Side-chain swaps in a nanobody against a STAS/SEC14 domain-containing protein

The target is a STAS/SEC14 domain-containing protein from Cytophagales.

Target sequence: MNLQAQTLLREAEQLDNRTLDDFIDQVVSLRVRRSYPQQEEALLLKRINKGLPTVQVQRLRALKQKLRQDGLTPAEHDELVRLIEKTENLTVRRLKYLTTLARLRHTTVRDLMQQLGLGTSHERLRANENKQ

Starting nanobody, numbered sequentially like the target and not by an antibody scheme: EVQLVESGGGLVQPGRSLTLSCAASGFTVEDFTMGWYRQAPGKQRELVAAIDDSTTDYADSVKGRFTISRDNAKNSIYLQMNSLRPEDTALYYCARIWYFGDIPLNVWGQGTQVTVSS

A model of the two together, with the target as the first chain:
């Protein structure tokens, strides 16, 4: 590892875990963009669409519902907090990826979400919540 | 226009097998988490199986009996349902699964009925 890389590594050691994760994602994107510019959009799309495992999101929703009804055990409270933190961290990162892809396509995040089918109509959104 | 079209439902005897198909248009299934849900009369819709590039997930009630798969060339997903039981009777929905936080922005098909009965 050369001197420039050693210096960057030392500075990266000072980052908190959330910032370090974001930095790693950006370095990987830089490396892909440098060597495979046509693959950058594909990588962004995968990152935008990669969620928590679906069972974990369903567990989060179930815990929120139980909290409203009867309350949670201490272990369930800890599980809820962890799932909320994971979900929020993922949402922030996916919004950054949406912003980057929107810029590459010379459009807005709102228009991009509609192009990707993520801007589900108000009726579809309500139907999903009513049936779950 | 984003659409999901299910097929392959029907009436079958307990212990038999059925394969459900879902053809997608307006998007590439490889780029999203895809899944199958089911809703029995009087019950809430529940996840049966989900697939993305990395993993498959199954409800405990179907593990070992049901298999989700994806064919990227046909832009389709499938649900192989083996050892069917009367409690598997439900309307089965194909879904493109996407959550903003815990808010579902799923796209749904119209569903295909599976009835398991003597």
């Amino acid at each position: 590892m050369n001197l420039q890389a050693q210096t960057l590594l030392r500075e990266a050691e000072q980052l908190d875990n959330r910032t370090l994760d974001d930095f790693i994602d950006q370095v990987v994107s830089l490396r892909v963009r440098r060597s495979y510019p046509q693959q950058e959009e594909a990588l962004l799309l995968k990152r935008i669409n990669k969620g928590l495992p679906t069972v974990q999101v369903q567990r989060l929703r179930a815990l929120k519902q139980k909290l409203r009804q009867d309350g949670l055990t201490p272990a369930e409270h800890d599980e809820l907090v962890r799932l909320i933190e994971k979900t929020e961290n993922l949402t922030v990162r996916r919004l950054k990826y949406l912003t980057t892809l929107a810029r590459l396509r010379h459009t807005t995040v709102r228009d991009l979400m509609q192009q990707l089918g993520l801007g589900t109509s108000h009726e579809r959104l309500r139907a999903n919540e009513n049936k779950q | 226009e984003v659409q999901l079209v299910e097929s392959g439902g029907g009436l079958v005897q307990p212990g038999r097998s059925l394969t459900l198909s879902c053809a997608a248009s307006g998007f590439t299934v490889e780029d999203f988490t895809m899944g199958w849900y089911r809703q029995a009369p009087g019950k809430q819709r529940e996840l049966v199986a989900a697939i993305d590039d990395s993993t498959t997930d199954y409800a405990d009630s179907v593990k070992g009996r049901f298999t989700i798969s994806r064919d990227n060339a046909k832009n389709s997903i499938y649900l192989q349902m083996n050892s069917l039981r009367p409690e598997d009777t439900a309307l089965y929905y194909c879904a493109r699964i996407w959550y903003f936080g815990d808010i579902p922005l799923n796209v749904w098909g119209q569903g295909t009925q599976v009835t398991v009965s003597s």

All structures and effects on binding described here are computed by a structure prediction model, not measured in a laboratory.

1. Can I97L+G101Y, in the binder's CDR3 loop, be regarded as beneficial for engaging the target? Prediction: No, it is detrimental. Neither design can be placed reliably on the target, so contacts cannot explain the decline. The starting design remains the parent sequence, meaning the best design so far, on which the next trial builds.

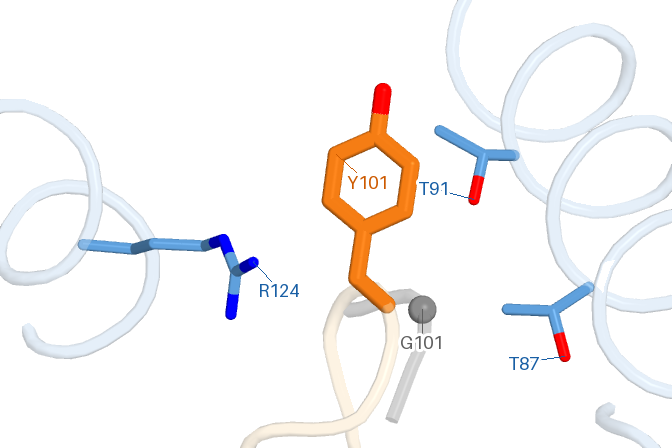
G101Y near target T87, T91 and R124, with the old side chain gray, the new one orange and target residues blue. The close-ups each come from a single predicted structure, whose polar contacts are dashed; the text counts only contacts that most of the models share.

2. Compare the CDR3 variant Y99T with the parent sequence: which binds more tightly? Prediction: Neither; they look about equivalent. With the binding position unresolved for both, trading an aromatic ring for a small polar group says little about what a formed interface needs here. The binder keeps Y99.

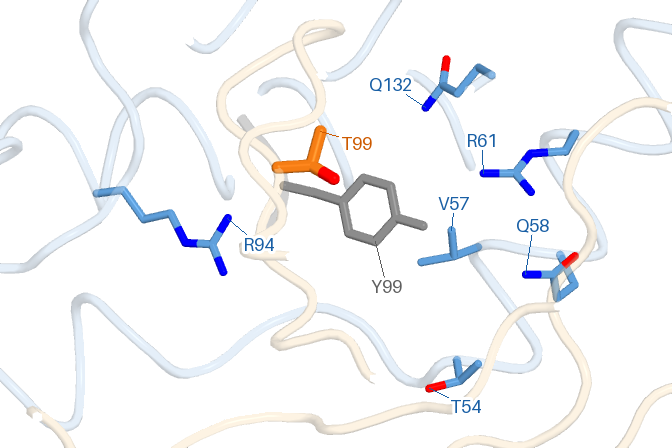
Y99T, shown with target residues including V57, R61 and R94.

3. Does T33F+D52E, in CDR1 and CDR2, strengthen the binder's hold on the target? Prediction: Yes, greatly. A well-defined complex now emerges. Binder F33 rests against target K50 and G51, while binder E52 lies against target P53 and hydrogen-bonds to the backbone and side chain of T54. The ring plausibly covers this target loop better than threonine, and glutamate reaches farther than aspartate, though neither swap can be credited alone. Both enter the parent sequence.

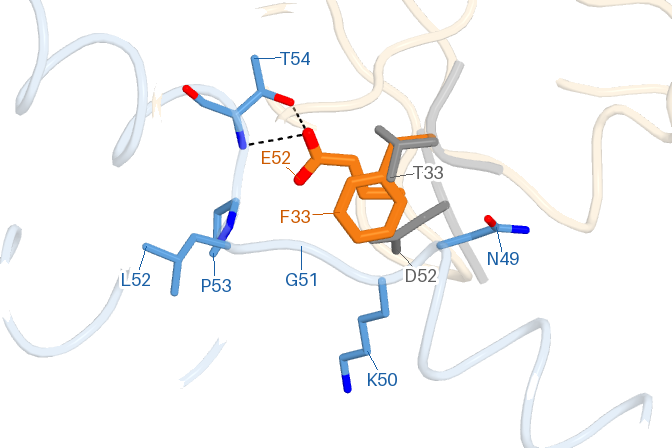
T33F+D52E beside the target stretch from N49 to T54.

4. Where does the CDR3 variant W98I+D102Q stand relative to the parent sequence in binding the target? Prediction: Far behind, and without a reliable placement. In the parent, binder W98 hydrogen-bonds to the target's I48 backbone and nestles against N49, R94 and L118. Binder D102 contacts target L60 and R61 and forms a salt bridge with K64. Losing the broad ring, the negative charge or both could be responsible, and neither swap is kept.

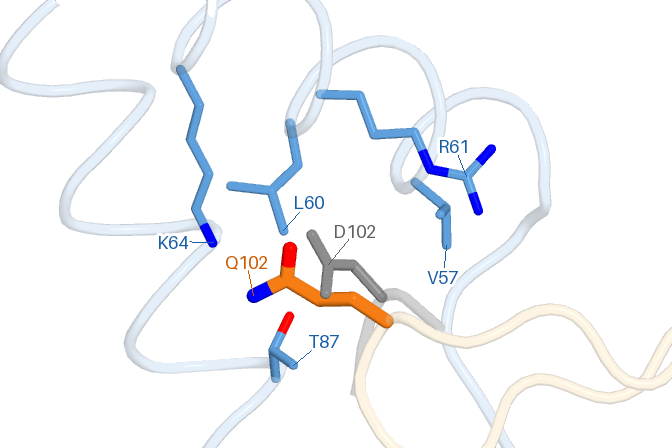
D102Q with target residues including L60, R61 and K64.

5. Does F32Y, in CDR1, make this nanobody a weaker binder? Prediction: Yes, much weaker. Binder F32 sits against target N49, whereas the tyrosine variant has no dependable binding position. The only addition is a hydroxyl at the ring's tip, which may lack room or a hydrogen-bond partner. F32 stays.

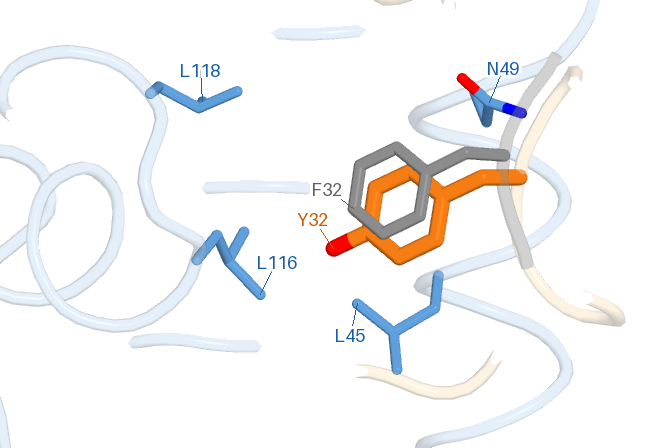
F32Y among target L45, N49, L116 and L118.

6. What would you expect D57N, in CDR2, to do to binding strength, if anything? Prediction: Probably strengthen it. Both side chains lie against target V55, so no new contact explains the gain. A neutral amide may be easier to accommodate beside a hydrophobic valine than a carboxylate, which is costly to strip of water. D57N joins the parent sequence.

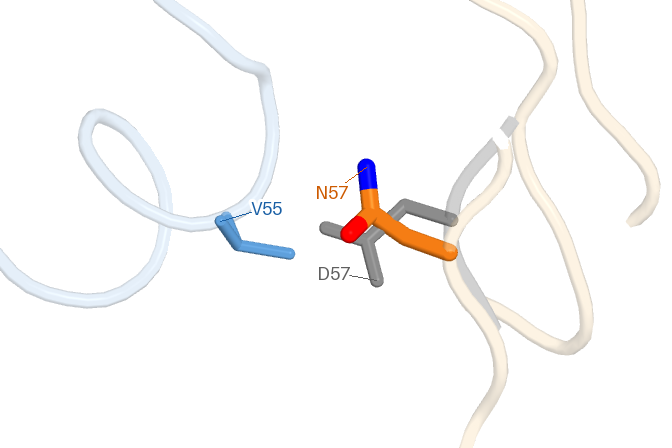
D57N next to target V55.

7. Can N57L+D102T, in CDR2 and CDR3, be considered beneficial for binding? Prediction: No, it is highly detrimental. Binder L57 touches target T54 as well as V55. Binder T102 retains the contacts with target L60 and R61 but loses the salt bridge to K64. Elsewhere, binder E30 and F33 let go of target K50, and binder I97 of target T54. The missing charge is a reasonable suspect, although it is not tested alone. The pair is dropped.

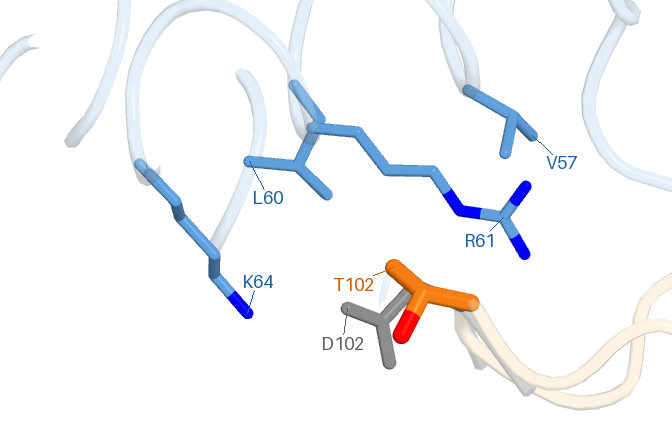
D102T with target V57, L60, R61 and K64.

8. Compare F33T+F100L, in CDR1 and CDR3, with the parent sequence: which binds more tightly? Prediction: The parent sequence does. Binder T33 only grazes target K50 and T54, where F33 covers K50 and G51, and the backbone hydrogen bond from binder E30 to target K50 disappears. Binder F100 meets target T91 and L95, but L100 reaches only L95. Either smaller side chain might cost useful packing, and the parent is unchanged.

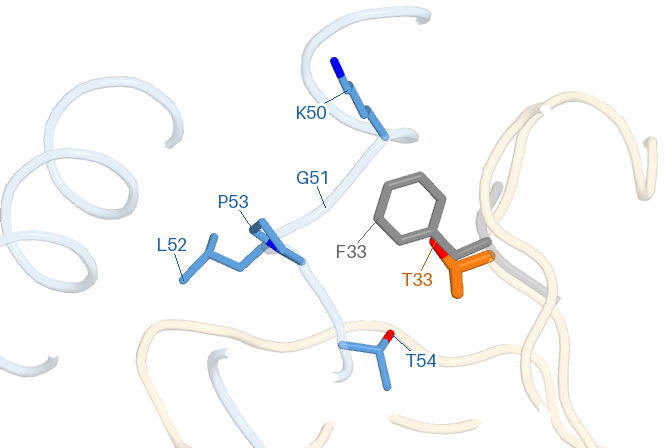
F33T beside target K50 through T54.

9. Does F100L+I103T, both in CDR3, strengthen the binder's grip? Prediction: Yes, it strengthens binding. This time binder L100 keeps target T91 and gives up L95, while binder T103 makes no lasting contact where I103 brushes target R61. Binder W98 shifts its hydrogen bond from the target's I48 backbone to N49, and binder L105 gains contact with target L118. The benefit may therefore come from the loop settling differently. Both swaps enter the parent sequence, and the tolerance of L100 here suggests that F33T is the liability in trial 8.

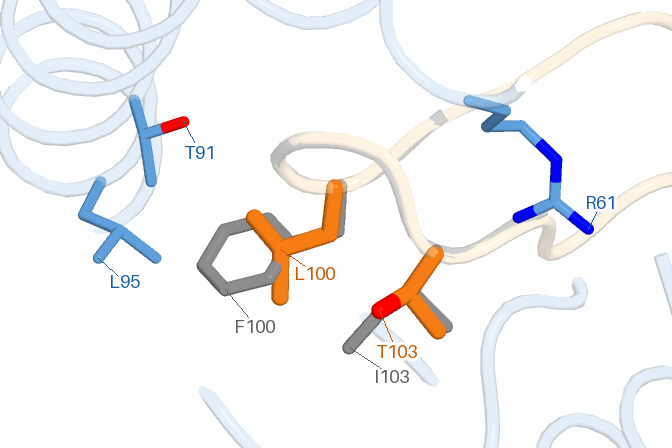
F100L+I103T with target R61, T91 and L95.

10. Where does R96L+D102Q, in CDR3, stand against the parent sequence as a binder? Prediction: Far behind. In the parent, binder R96 hydrogen-bonds to the backbone of target L116, and binder D102 pairs with target K64. A leucine side chain cannot make that hydrogen bond, glutamine has no charge, and the variant finds no trustworthy placement. D102Q again accompanies a large loss, but again with another swap. Neither is kept.

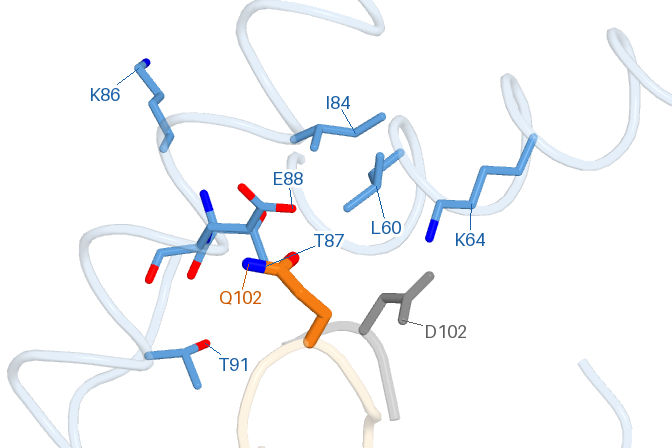
D102Q, with the variant laid onto the earlier design's pose, near target residues including L60, K64 and T87.

11. Does S54G+N106D, in CDR2 and CDR3, make the nanobody a weaker binder? Prediction: Yes, far weaker. Binder position 54 has no stable target contact before or after, while D106, unlike N106, forms a salt bridge with target R61. Binder F32 and L47 also pick up target L118 and T54, respectively. However, binder D53 and D102 lose their packing against target K50 and L60, and binder R96 loses its bond to target L116. The rearrangement, or glycine's flexibility, may cost more than the new salt bridge returns. The parent stands.

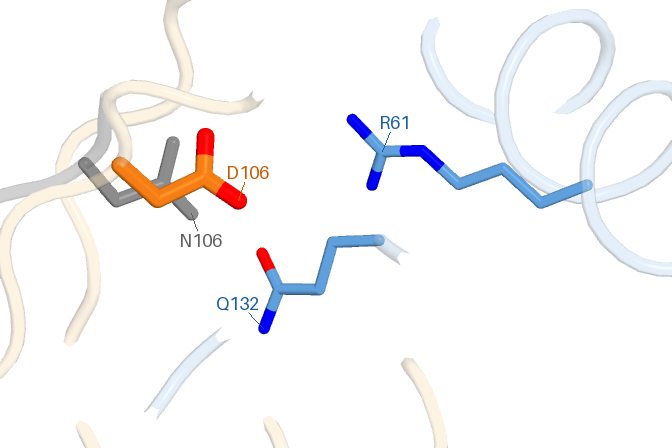
N106D with target R61 and Q132.

12. What, if anything, would you expect the CDR3 swap Y99W to do to binding? Prediction: Probably weaken it severely. Like Y99, binder W99 touches target V57 and makes a backbone hydrogen bond to R94. It adds contact with target T54 and R61, including a hydrogen bond to T54. Yet binder I97 loses target T54, and binder L105 loses target L118, suggesting that the larger ring displaces its neighbors. Y99 is retained.

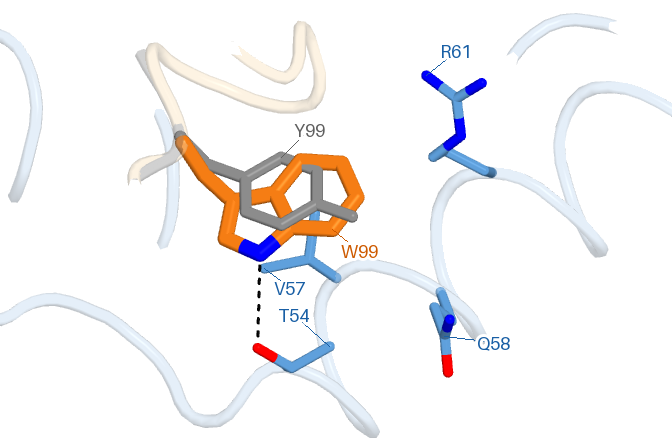
Y99W among target T54, V57, Q58 and R61.

13. Can D53E+L105D, in CDR2 and CDR3, be regarded as helpful for engaging the target? Prediction: No, it is very harmful. Binder E53 still touches target K50 but lacks the salt bridge that D53 makes. Binder D105 exchanges leucine's packing against target L118 and E123 for hydrogen bonds to the G119 backbone and S121. Binder W98 also stops packing against target I48, and its hydrogen bond moves from N49 to the I48 backbone. The new polar contacts apparently fail to repay these losses, and both swaps are discarded.

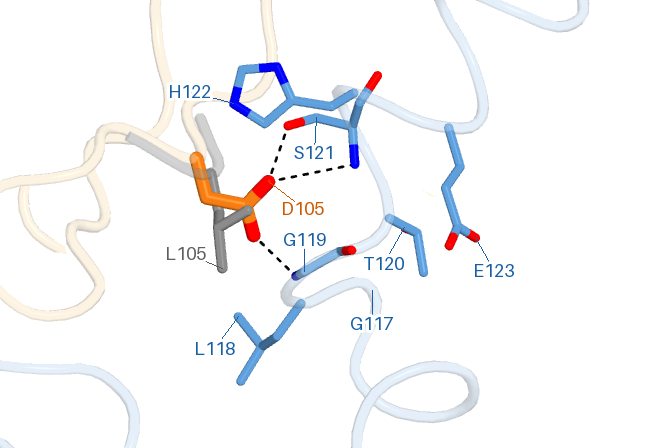
L105D along target G117 through E123.

14. Compare I97P, in CDR3, with the parent sequence: which holds the target more tightly? Prediction: The parent sequence, by a wide margin. Binder I97 leans on target T54, whereas the proline variant cannot be positioned with any certainty. Proline restricts the backbone and removes its amide hydrogen, which could distort the loop right beside binder W98. I97 stays.

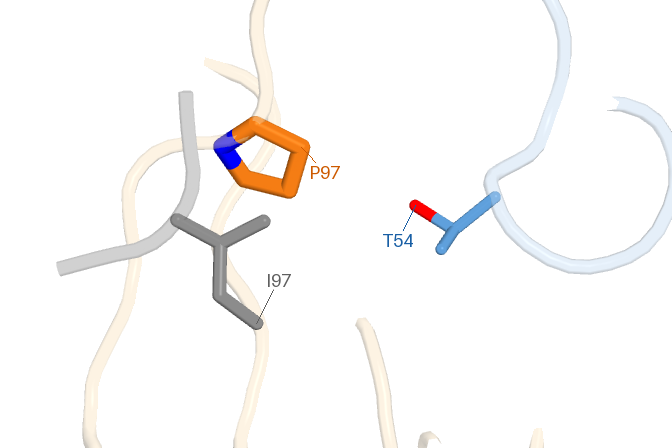
I97P next to target T54.

15. Does F32N+D102E, in CDR1 and CDR3, strengthen the hold on the target? Prediction: No, binding stays roughly where it is. Binder N32 preserves the contact with target N49 and adds a hydrogen bond to it. Binder E102 no longer packs against target R61 but keeps the backbone bond to it, the L60 contact and the K64 salt bridge. Binder D31 trades its bond to target N49 for contact with K46, and binder L47 leaves target Q58. Unless the swaps offset each other, either acid seems to serve at binder position 102. With no gain, the parent is unchanged.

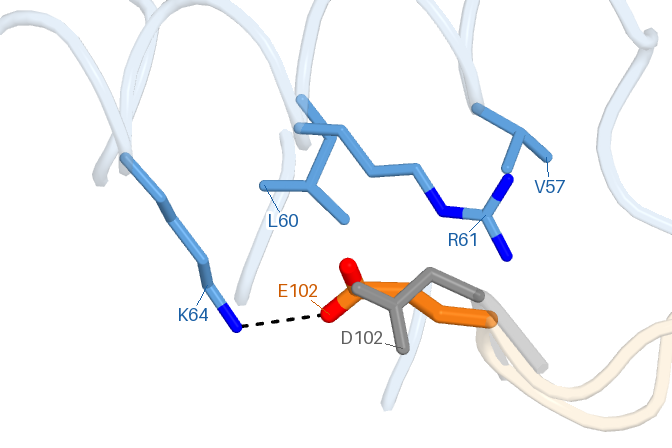
D102E with target V57, L60, R61 and K64.

16. Where does the CDR3 variant W98Y stand relative to the parent sequence in binding? Prediction: Far behind. Binder Y98 still lies against target N49, R94 and L118, and it hydrogen-bonds to R94 and the I48 backbone. It lacks tryptophan's packing against target I48 and hydrogen bond to N49. This lone swap suggests that the site needs the size and shape of an indole, beyond mere aromatic character. W98 is kept.

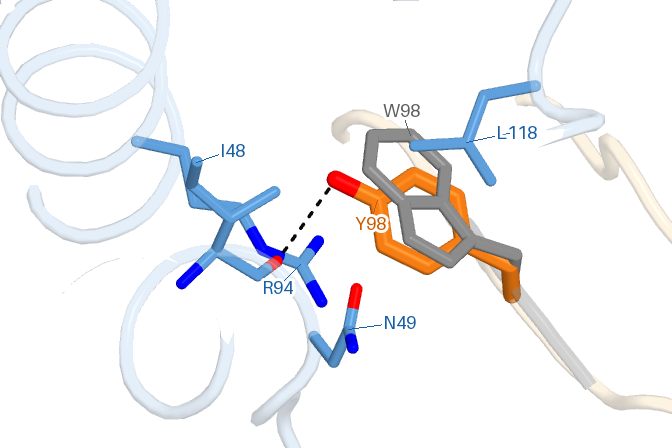
W98Y among target I48, N49, R94 and L118.

17. Does D53Y+W98Y, in CDR2 and CDR3, make the nanobody a weaker binder? Prediction: Yes, much weaker. Binder Y53 stays against target K50, replacing the salt bridge with hydrogen bonds to the K46 and K50 backbones. Binder Y98 behaves as in trial 16, and binder L105 loses target L118. Since W98Y alone produces a large predicted loss, the effect of D53Y is unclear beyond its failure to rescue the design. Neither is adopted.

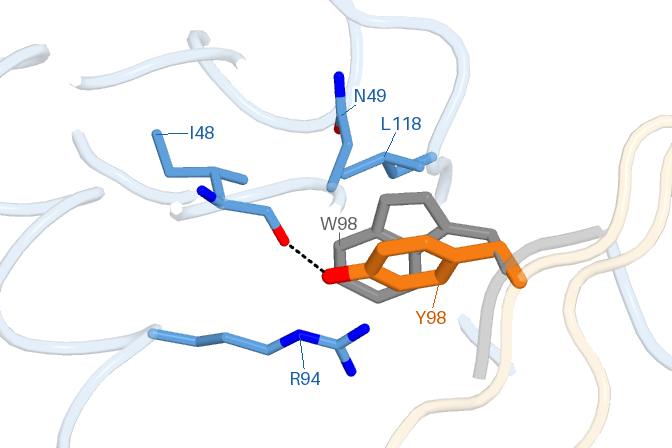
W98Y in this trial's variant, with target I48, N49, R94 and L118.

The best design overall is the parent sequence from trial 9. It carries T33F+D52E+D57N+F100L+I103T and is predicted to bind far better than the start.

Final sequence: EVQLVESGGGLVQPGRSLTLSCAASGFTVEDFFMGWYRQAPGKQRELVAAIEDSTTNYADSVKGRFTISRDNAKNSIYLQMNSLRPEDTALYYCARIWYLGDTPLNVWGQGTQVTVSS

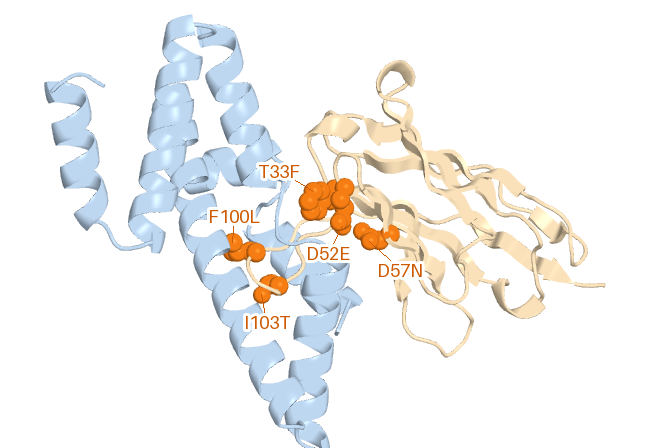
The whole final complex, with the target pale blue, the binder pale orange and side chains that differ from the start as orange spheres.

Along the target's K50 to V55 stretch, the predictions favor a binder with aromatic F33 together with hydrogen-bonding E52, and with neutral asparagine over aspartate at position 57. The best design also keeps binder D53 paired with target K50, although that contribution is never isolated.

In CDR3, they favor tryptophan at 98 against target I48, N49, R94 and L118, flanked by binder I97 and Y99. Evidence from paired swaps also supports an acid at binder position 102 for target K64, a hydrophobic leucine at 105 for target L118, and binder L100 together with T103. Binder R96 may help through its bond to the target backbone.

The predictions disfavor tyrosine at binder positions 32 and 98, proline at 97 and tryptophan at 99, and every variant that removes the charge at 102 fares far worse. They also caution against judging a swap by its new contacts alone, since several variants gain a hydrogen bond or salt bridge while losing established packing and predicted binding strength.